Designing a minibinder against Nob1

A glutamate on a helix of Nob1, an archaeal endoribonuclease, places a negative charge beside a proline and a valine. The site runs from this partly nonpolar patch across a short strand and a loop to a cluster of charged side chains. The effects on binding described here may be credible, but they and the structures behind them are computed, not measured.

Target sequence: MIQIADASLFITGKRLEGSVVTVPSVVEELKDESARTTMELMDVRVEPPLQSLKKEVRLKAGVTRDSEELSGTDIDILAKALEYSRREETILVTDDFAIQNTAIQLGIRVMPAAQRKIKDVLLWQKQCIGCKRRFPEGDVCPVCGTQMKKVRKGKITSVKRLG

Starting minibinder, 78 residues: NPRAEEYLYYAQYYEQLGLENGGYLTAEQYFLYQKYAYQYFREANPDLSEEEIFALFMDYKRQFIDELEEARERAAQQ

Predicted starting complex, target first:
Amino acid sequence: MIQIADASLFITGKRLEGSVVTVPSVVEELKDESARTTMELMDVRVEPPLQSLKKEVRLKAGVTRDSEELSGTDIDILAKALEYSRREETILVTDDFAIQNTAIQLGIRVMPAAQRKIKDVLLWQKQCIGCKRRFPEGDVCPVCGTQMKKVRKGKITSVKRLG
Amino acid sequence: NPRAEEYLYYAQYYEQLGLENGGYLTAEQYFLYQKYAYQYFREANPDLSEEEIFALFMDYKRQFIDELEEARERAAQQ
């Protein structure tokens, strides 16, 4: 199953299990660092929509006058969902009513993010690969300047402190 | 400027990765691309304001997204 997700999911900090795809315009709208971190932790694919399917979405939305409520980003995500819905089992995960309404008209399965199984709260942080210090964010260690990698919070840190 | 050239090299590495892999990047790759591309413009243009640097970066990124869309369309035809 392919899950197509818009910004409304990533802003909540909730995670989906399995394959997740989004579009570049959704990434452009994310200003919040915690939402960007959520997207990285989910290993989301960023994949632009097909132009022909964007045109198809605009035509369908125009017929029903839903186009007045759809942004360009909404069109992009709907086009991506349409692409996958024709190839394999697909669900569009969004809390946006205008997107949900248009998706139903296109025959795309849709579900609110609140109704998807949520794995857990954000559990990741960054660790310097040189000095092993941990920070909530960043790509470069503020202490030694070495590159940092993402690591899991909690029990991993407790186990390493015994060494 | 060697530091600017290094950032450009890494940014172009991720551009090539996306173009060769059927027109997508993982979210981590996409954020790394944006980081290195932005740092390139910052290093290459030390006398510009942050707003001007961001505008250059956004125009550059828009061109990449257009190329990525073309690569996606080619991959979808196969």

The binder's loop residue L25 and helix 2 residue A27 form backbone hydrogen bonds with target V46 and V44, while helices 2 and 3 cover the surrounding surface. Every substitution is in the binder, and each trial is built on and compared with the best design so far.

Trial 1. Q: What does K61R, in helix 3, do to the starting design? A: It ranks far worse and is dropped. Binder K61 forms a salt bridge with target E28. Arginine keeps the positive charge, but the variant cannot be placed on the target with confidence, so there are no new contacts to explain the result.

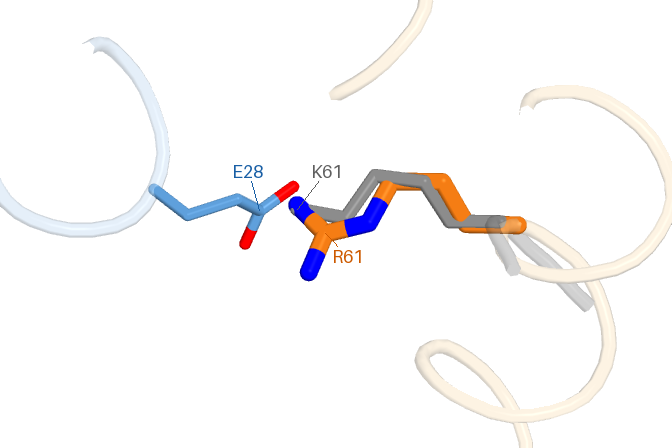
K61R near target E28, with the variant overlaid on the earlier design's pose, the old side chain gray, the new one orange and the target blue. In every panel, a dashed line is a polar contact in that particular model; the description keeps to bonds found in a majority of the models.

Trial 2. Q: How does I65V, a turn further along, fare? A: It is predicted to weaken binding greatly, and the starting design stays. Binder I65 rests against target P24. Valine is one carbon smaller and may cover the proline ring less well, though this variant also lacks a reliable pose in which to check.

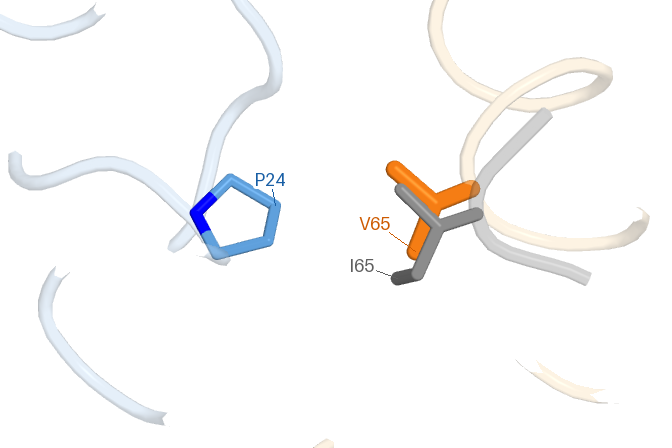
I65V beside target P24.

Trial 3. Q: What follows from R72Y in helix 3? A: Predicted binding is improved, and this becomes the best design so far. Binder R72 forms salt bridges with target E47 and E83 but sits near the like charges of K80 and R87. Tyrosine hydrogen-bonds to E47, K80 and E83 and lies against E47, P48, L50 and E83. A neutral ring with a hydroxyl probably suits this mixture of charges, since it can both donate and accept hydrogen bonds without being repelled.

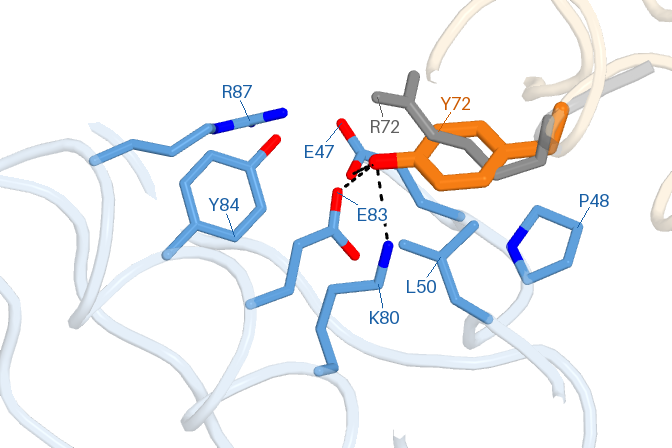
R72Y among target E47, P48, L50, K80, E83 and R87.

Trial 4. Q: What is the effect of Y24W in the loop before helix 2? A: It is predicted to stabilize the complex greatly and is kept. Both rings lie against target R45 and E47 on the strand. The partners are the same, so the gain may come from the broader indole covering more of these long side chains.

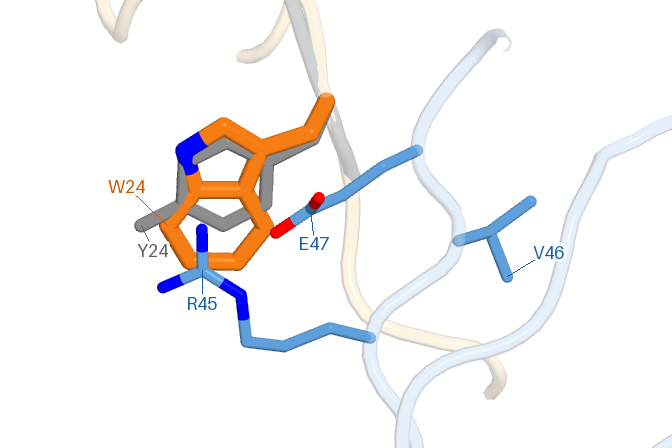
Y24W by target R45, V46 and E47.

Trial 5. Q: How does A76L, near the end of helix 3, compare? A: It ranks far worse and is set aside. Leucine touches target L50, as alanine does. Elsewhere, binder M58 and I65 gain contact with target E28 and P24, but binder Y30 loses its hydrogen bond to target E28, and binder E73 its bond to the target Q51 backbone. The larger side chain may shift the way this particular design sits.

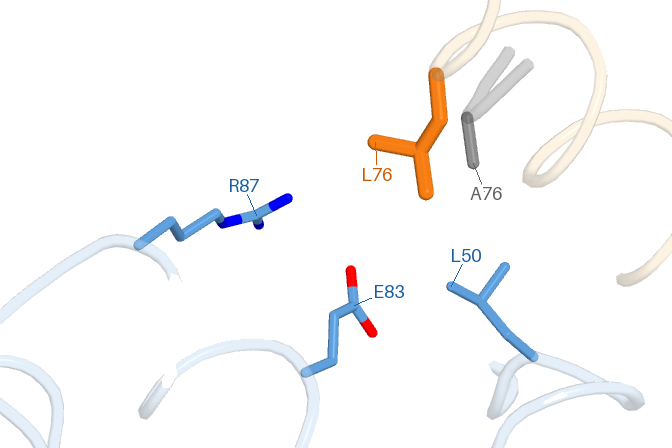
A76L near target L50, E83 and R87.

Trial 6. Q: What happens with F31M/K61R, in helices 2 and 3? A: The pair is predicted to be beneficial, and both are carried forward. Methionine touches the same target residues as phenylalanine: V27, R36, M39 and E40. Arginine preserves the salt bridge to target E28. Binder Y30 gains packing against target P24 and E28, and binder I65 against P24, while binder A76 slips off target L50. Flexible methionine may let the helices settle closer, but neither substitution can be credited separately. K61R alone ranks far worse in trial 1, so context evidently matters.

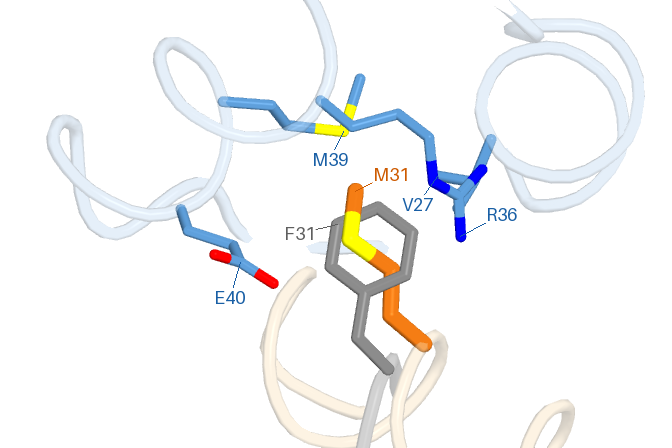
F31M against target V27, R36, M39 and E40.

Trial 7. Q: Where does M31L/I65M leave the design? A: Predicted binding is essentially unchanged, and neither substitution is adopted. Leucine at 31 keeps target V27, R36 and E40 but loses M39, while methionine at 65 still meets target P24. These nonpolar exchanges seem tolerated, at least together.

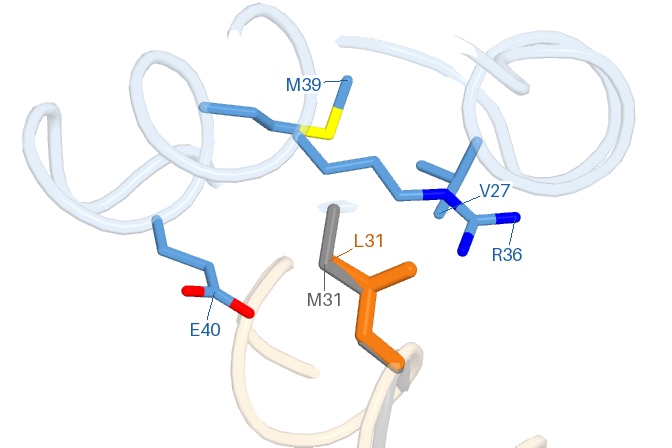
M31L with target V27, R36, M39 and E40.

Trial 8. Q: What about Q39N in helix 2? A: It is predicted to be deleterious, so binder Q39 stays. Neither side chain makes lasting contact with the target, leaving the interface no explanation to offer. Asparagine generally favors helices less than glutamine does, so the cost may lie within the binder.

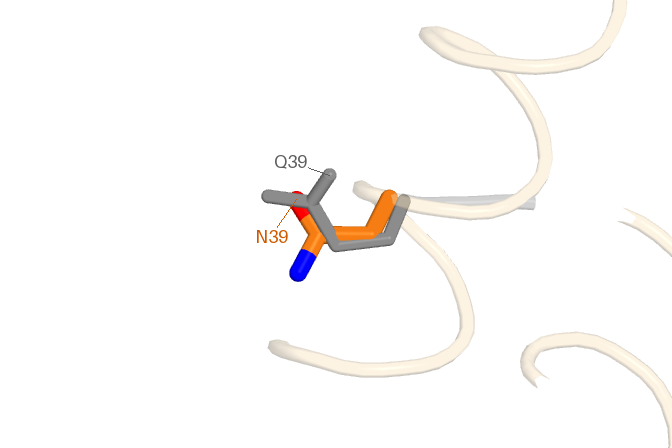
Q39N, with no target residue near enough to be drawn.

Trial 9. Q: What comes of E28R/A76L, in helices 2 and 3? A: The pair is predicted to strengthen binding and joins the best design so far. The binder's own E28 only grazes target E40, whereas arginine packs against it and replaces a like charge with an opposite one, though no salt bridge appears. Leucine restores contact with target L50, and binder E69 takes over from binder E73 in hydrogen-bonding to the target Q51 backbone. Since A76L ranks far worse in trial 5, its effect may depend on the arginine or on the substitutions from trial 6.

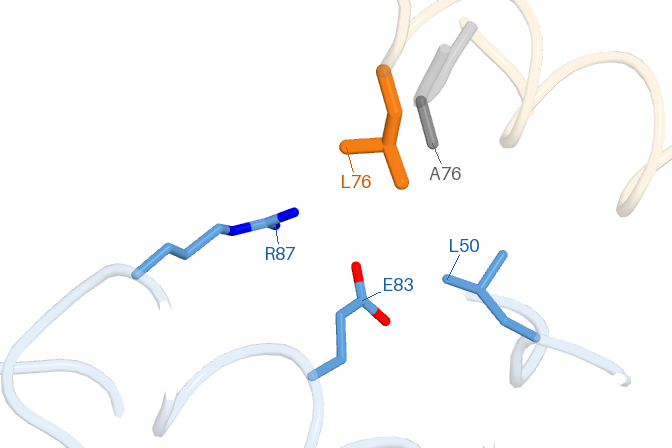
A76L beside target L50, E83 and R87.

Trial 10. Q: How does the design respond to A27V/Y72L? A: The pair is predicted to be neutral and is not kept. Valine retains the backbone bond to target V44 and extends its packing from M39 to E40, V44 and V46. Leucine still touches target P48 and L50 but gives up the tyrosine's hydrogen bonds to E47, K80, E83 and R87. A gain at one position may offset a loss at the other, although neither is tested alone.

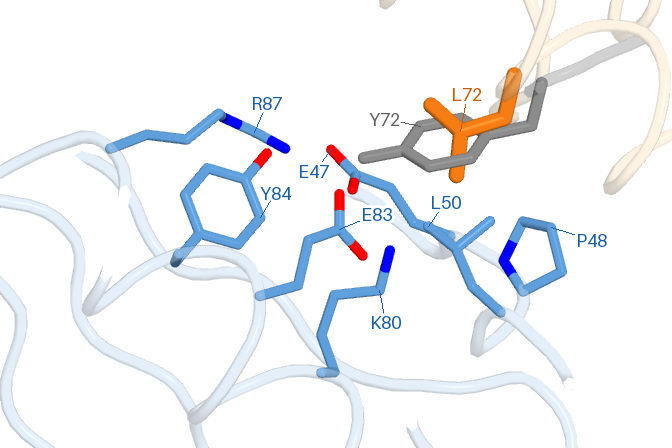
Y72L among target E47, P48, L50, K80, E83 and R87.

Trial 11. Q: What does Y30N do in helix 2? A: Predicted binding is sharply reduced, and tyrosine stays. Binder Y30 covers target P24, V27 and E28 and hydrogen-bonds to E28. Asparagine touches only V27, and binder L68 also loses target P48. The small amide is probably too short to cover the patch or reach the glutamate.

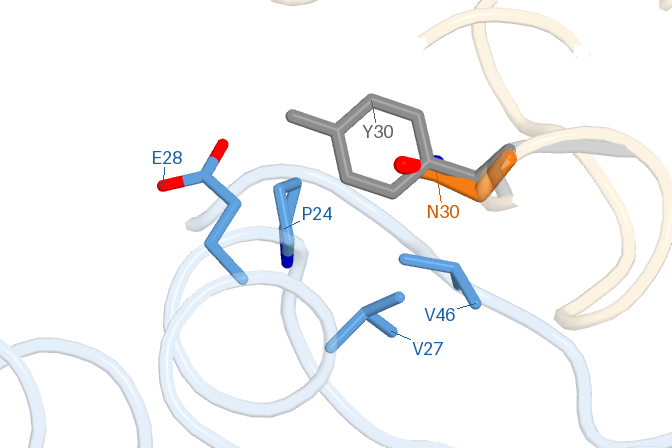
Y30N near target P24, V27, E28 and V46.

Trial 12. Q: And Y30W/R61E? A: This pair ranks worse and is discarded. Tryptophan lies against target P24, V27 and V46 but makes no hydrogen bond to E28. Glutamate at 61 replaces the salt bridge to that same residue with a nearby like charge. Binder Q34 gains a hydrogen bond to target R36, while binder L68 loses target P48. Depriving target E28 of its partners is a likely cause, but the two effects cannot be separated.

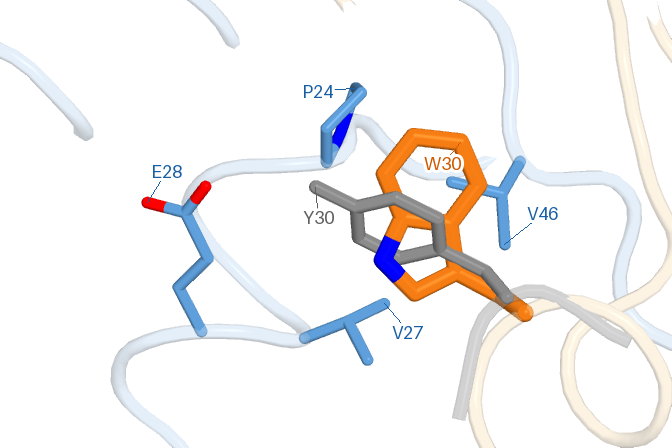
Y30W with target P24, V27, E28 and V46.

Trial 13. Q: What is the result of E69P in helix 3? A: It is predicted to destabilize the complex, so glutamate remains. Binder E69 touches target P48 and Q51 and hydrogen-bonds to both the side chain and the backbone of Q51. Proline keeps only the P48 contact. It offers no polar side chain and, lacking a backbone NH, may also distort the helix.

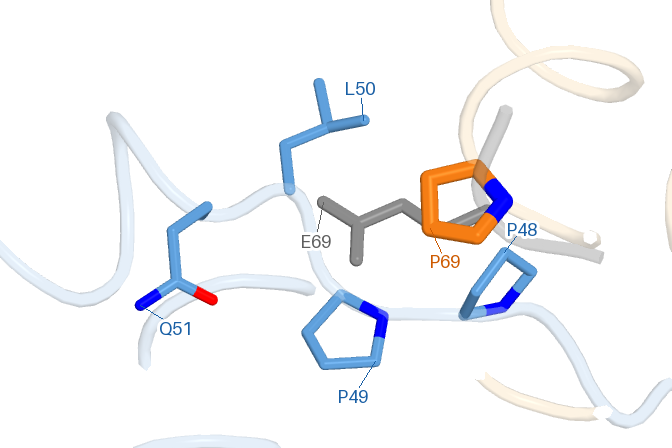
E69P beside target P48, P49, L50 and Q51.

Trial 14. Q: How does Y30F compare? A: It ranks worse and is not retained. Phenylalanine covers target P24, V27 and V46 but loses E28, and new contacts elsewhere, including a hydrogen bond from binder R61 to the target P24 backbone, do not compensate. Only the hydroxyl is removed, which suggests that its bond to target E28 matters. The larger drop with asparagine suggests that the ring matters too.

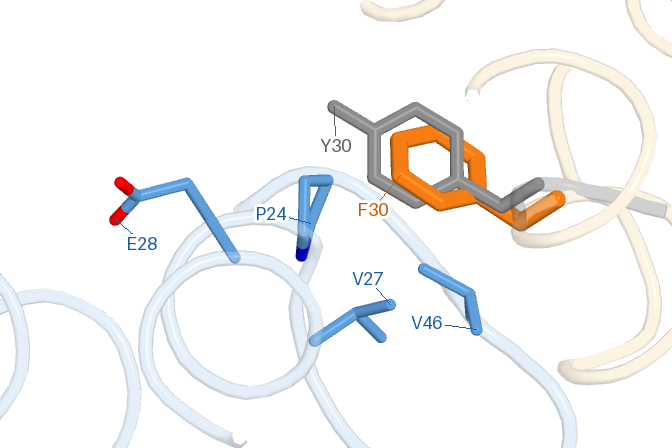
Y30F against target P24, V27, E28 and V46.

Trial 15. Q: What happens with R61I? A: It is predicted to weaken binding, and arginine is kept. Isoleucine hardly reaches target E28 and cannot form the salt bridge. Binder Y30 also trades its packing on target E28 for V46. In this design, a long, positive side chain seems the better match for the glutamate.

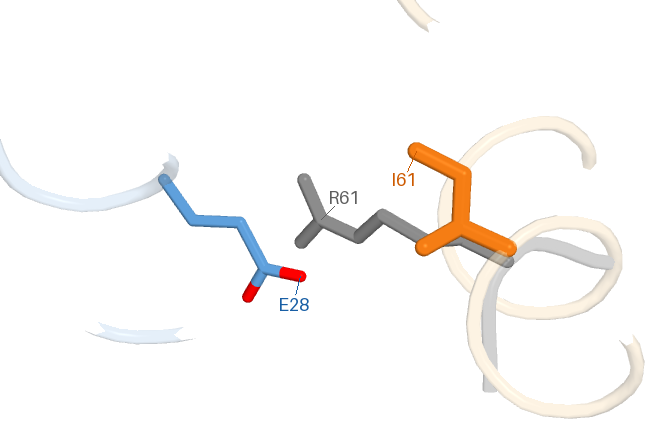
R61I near target E28.

Trial 16. Q: How does L68Y in helix 3 fare? A: It is predicted to be strongly deleterious and is dropped. Binder L68 sits against target P48, which tyrosine only brushes. Binder Y30 loses packing on target E28, and binder E69 its bond to the target Q51 backbone. The bulky, rigid ring may fit poorly and disturb its neighbors.

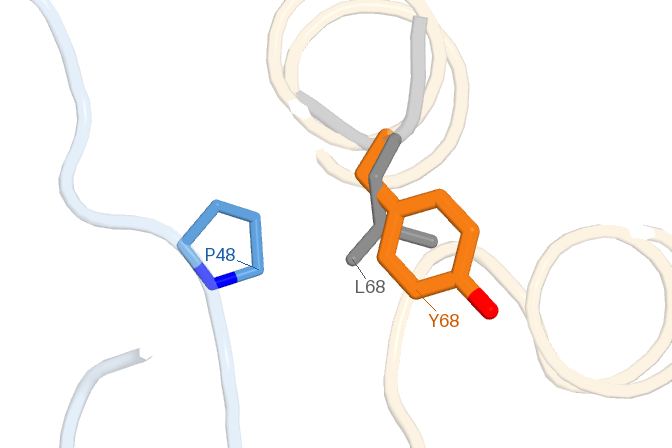
L68Y by target P48.

Trial 17. Q: What does L68M do at the same position? A: It ranks about the same, so leucine stays. Methionine also makes only marginal contact with target P48, and binder E69 loses some of its hold on target Q51. These losses resemble those with tyrosine, so the contacts do not explain the difference. A slim, flexible chain may simply be easier to accommodate.

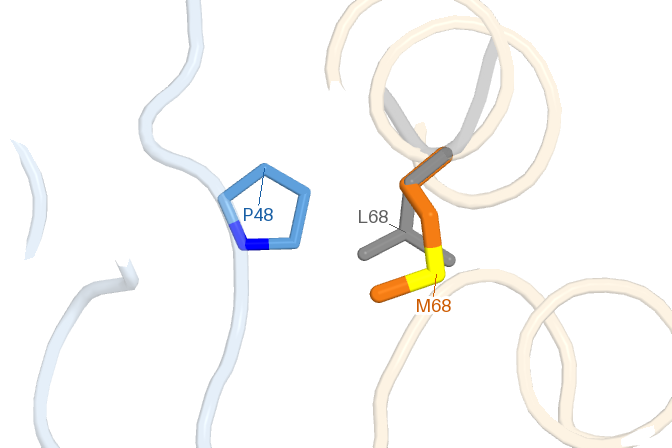
L68M by target P48.

The best design overall comes from trial 9 and carries Y24W/E28R/F31M/K61R/R72Y/A76L. It ranks far better than the start, and its interface is predicted with confidence.

Final sequence: NPRAEEYLYYAQYYEQLGLENGGWLTARQYMLYQKYAYQYFREANPDLSEEEIFALFMDYRRQFIDELEEAYERALQQ

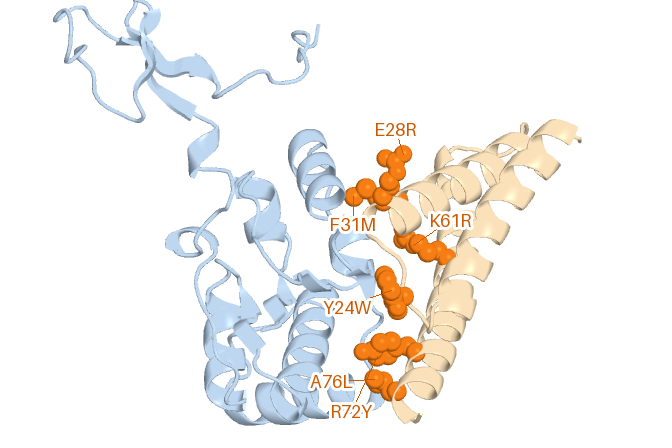
The final complex, with the target pale blue, the binder pale orange and the side chains that differ from the start as orange spheres.

The predictions favor a binder that keeps the backbone bonds from positions 25 and 27 to the target strand, with tryptophan at 24 over target R45 and E47. Around target P24, V27 and E28, they favor tyrosine at 30, a positive side chain at 61, and medium to large nonpolar residues at 31 and 65. Along the target loop, they favor leucine or methionine at 68 by P48 and glutamate at 69 by Q51. Tyrosine at 72 is preferred to arginine among the target's mixed charges. Arginine at 28 and 61, methionine at 31 and leucine at 76 appear in improved designs only as parts of pairs, and K61R and A76L each rank far worse alone in earlier designs.

The predictions argue against removing the ring or hydroxyl at 30, losing or reversing the charge at 61, shrinking 65 to valine, putting tyrosine at 68, or placing proline at 69 or asparagine at 39 within the helices.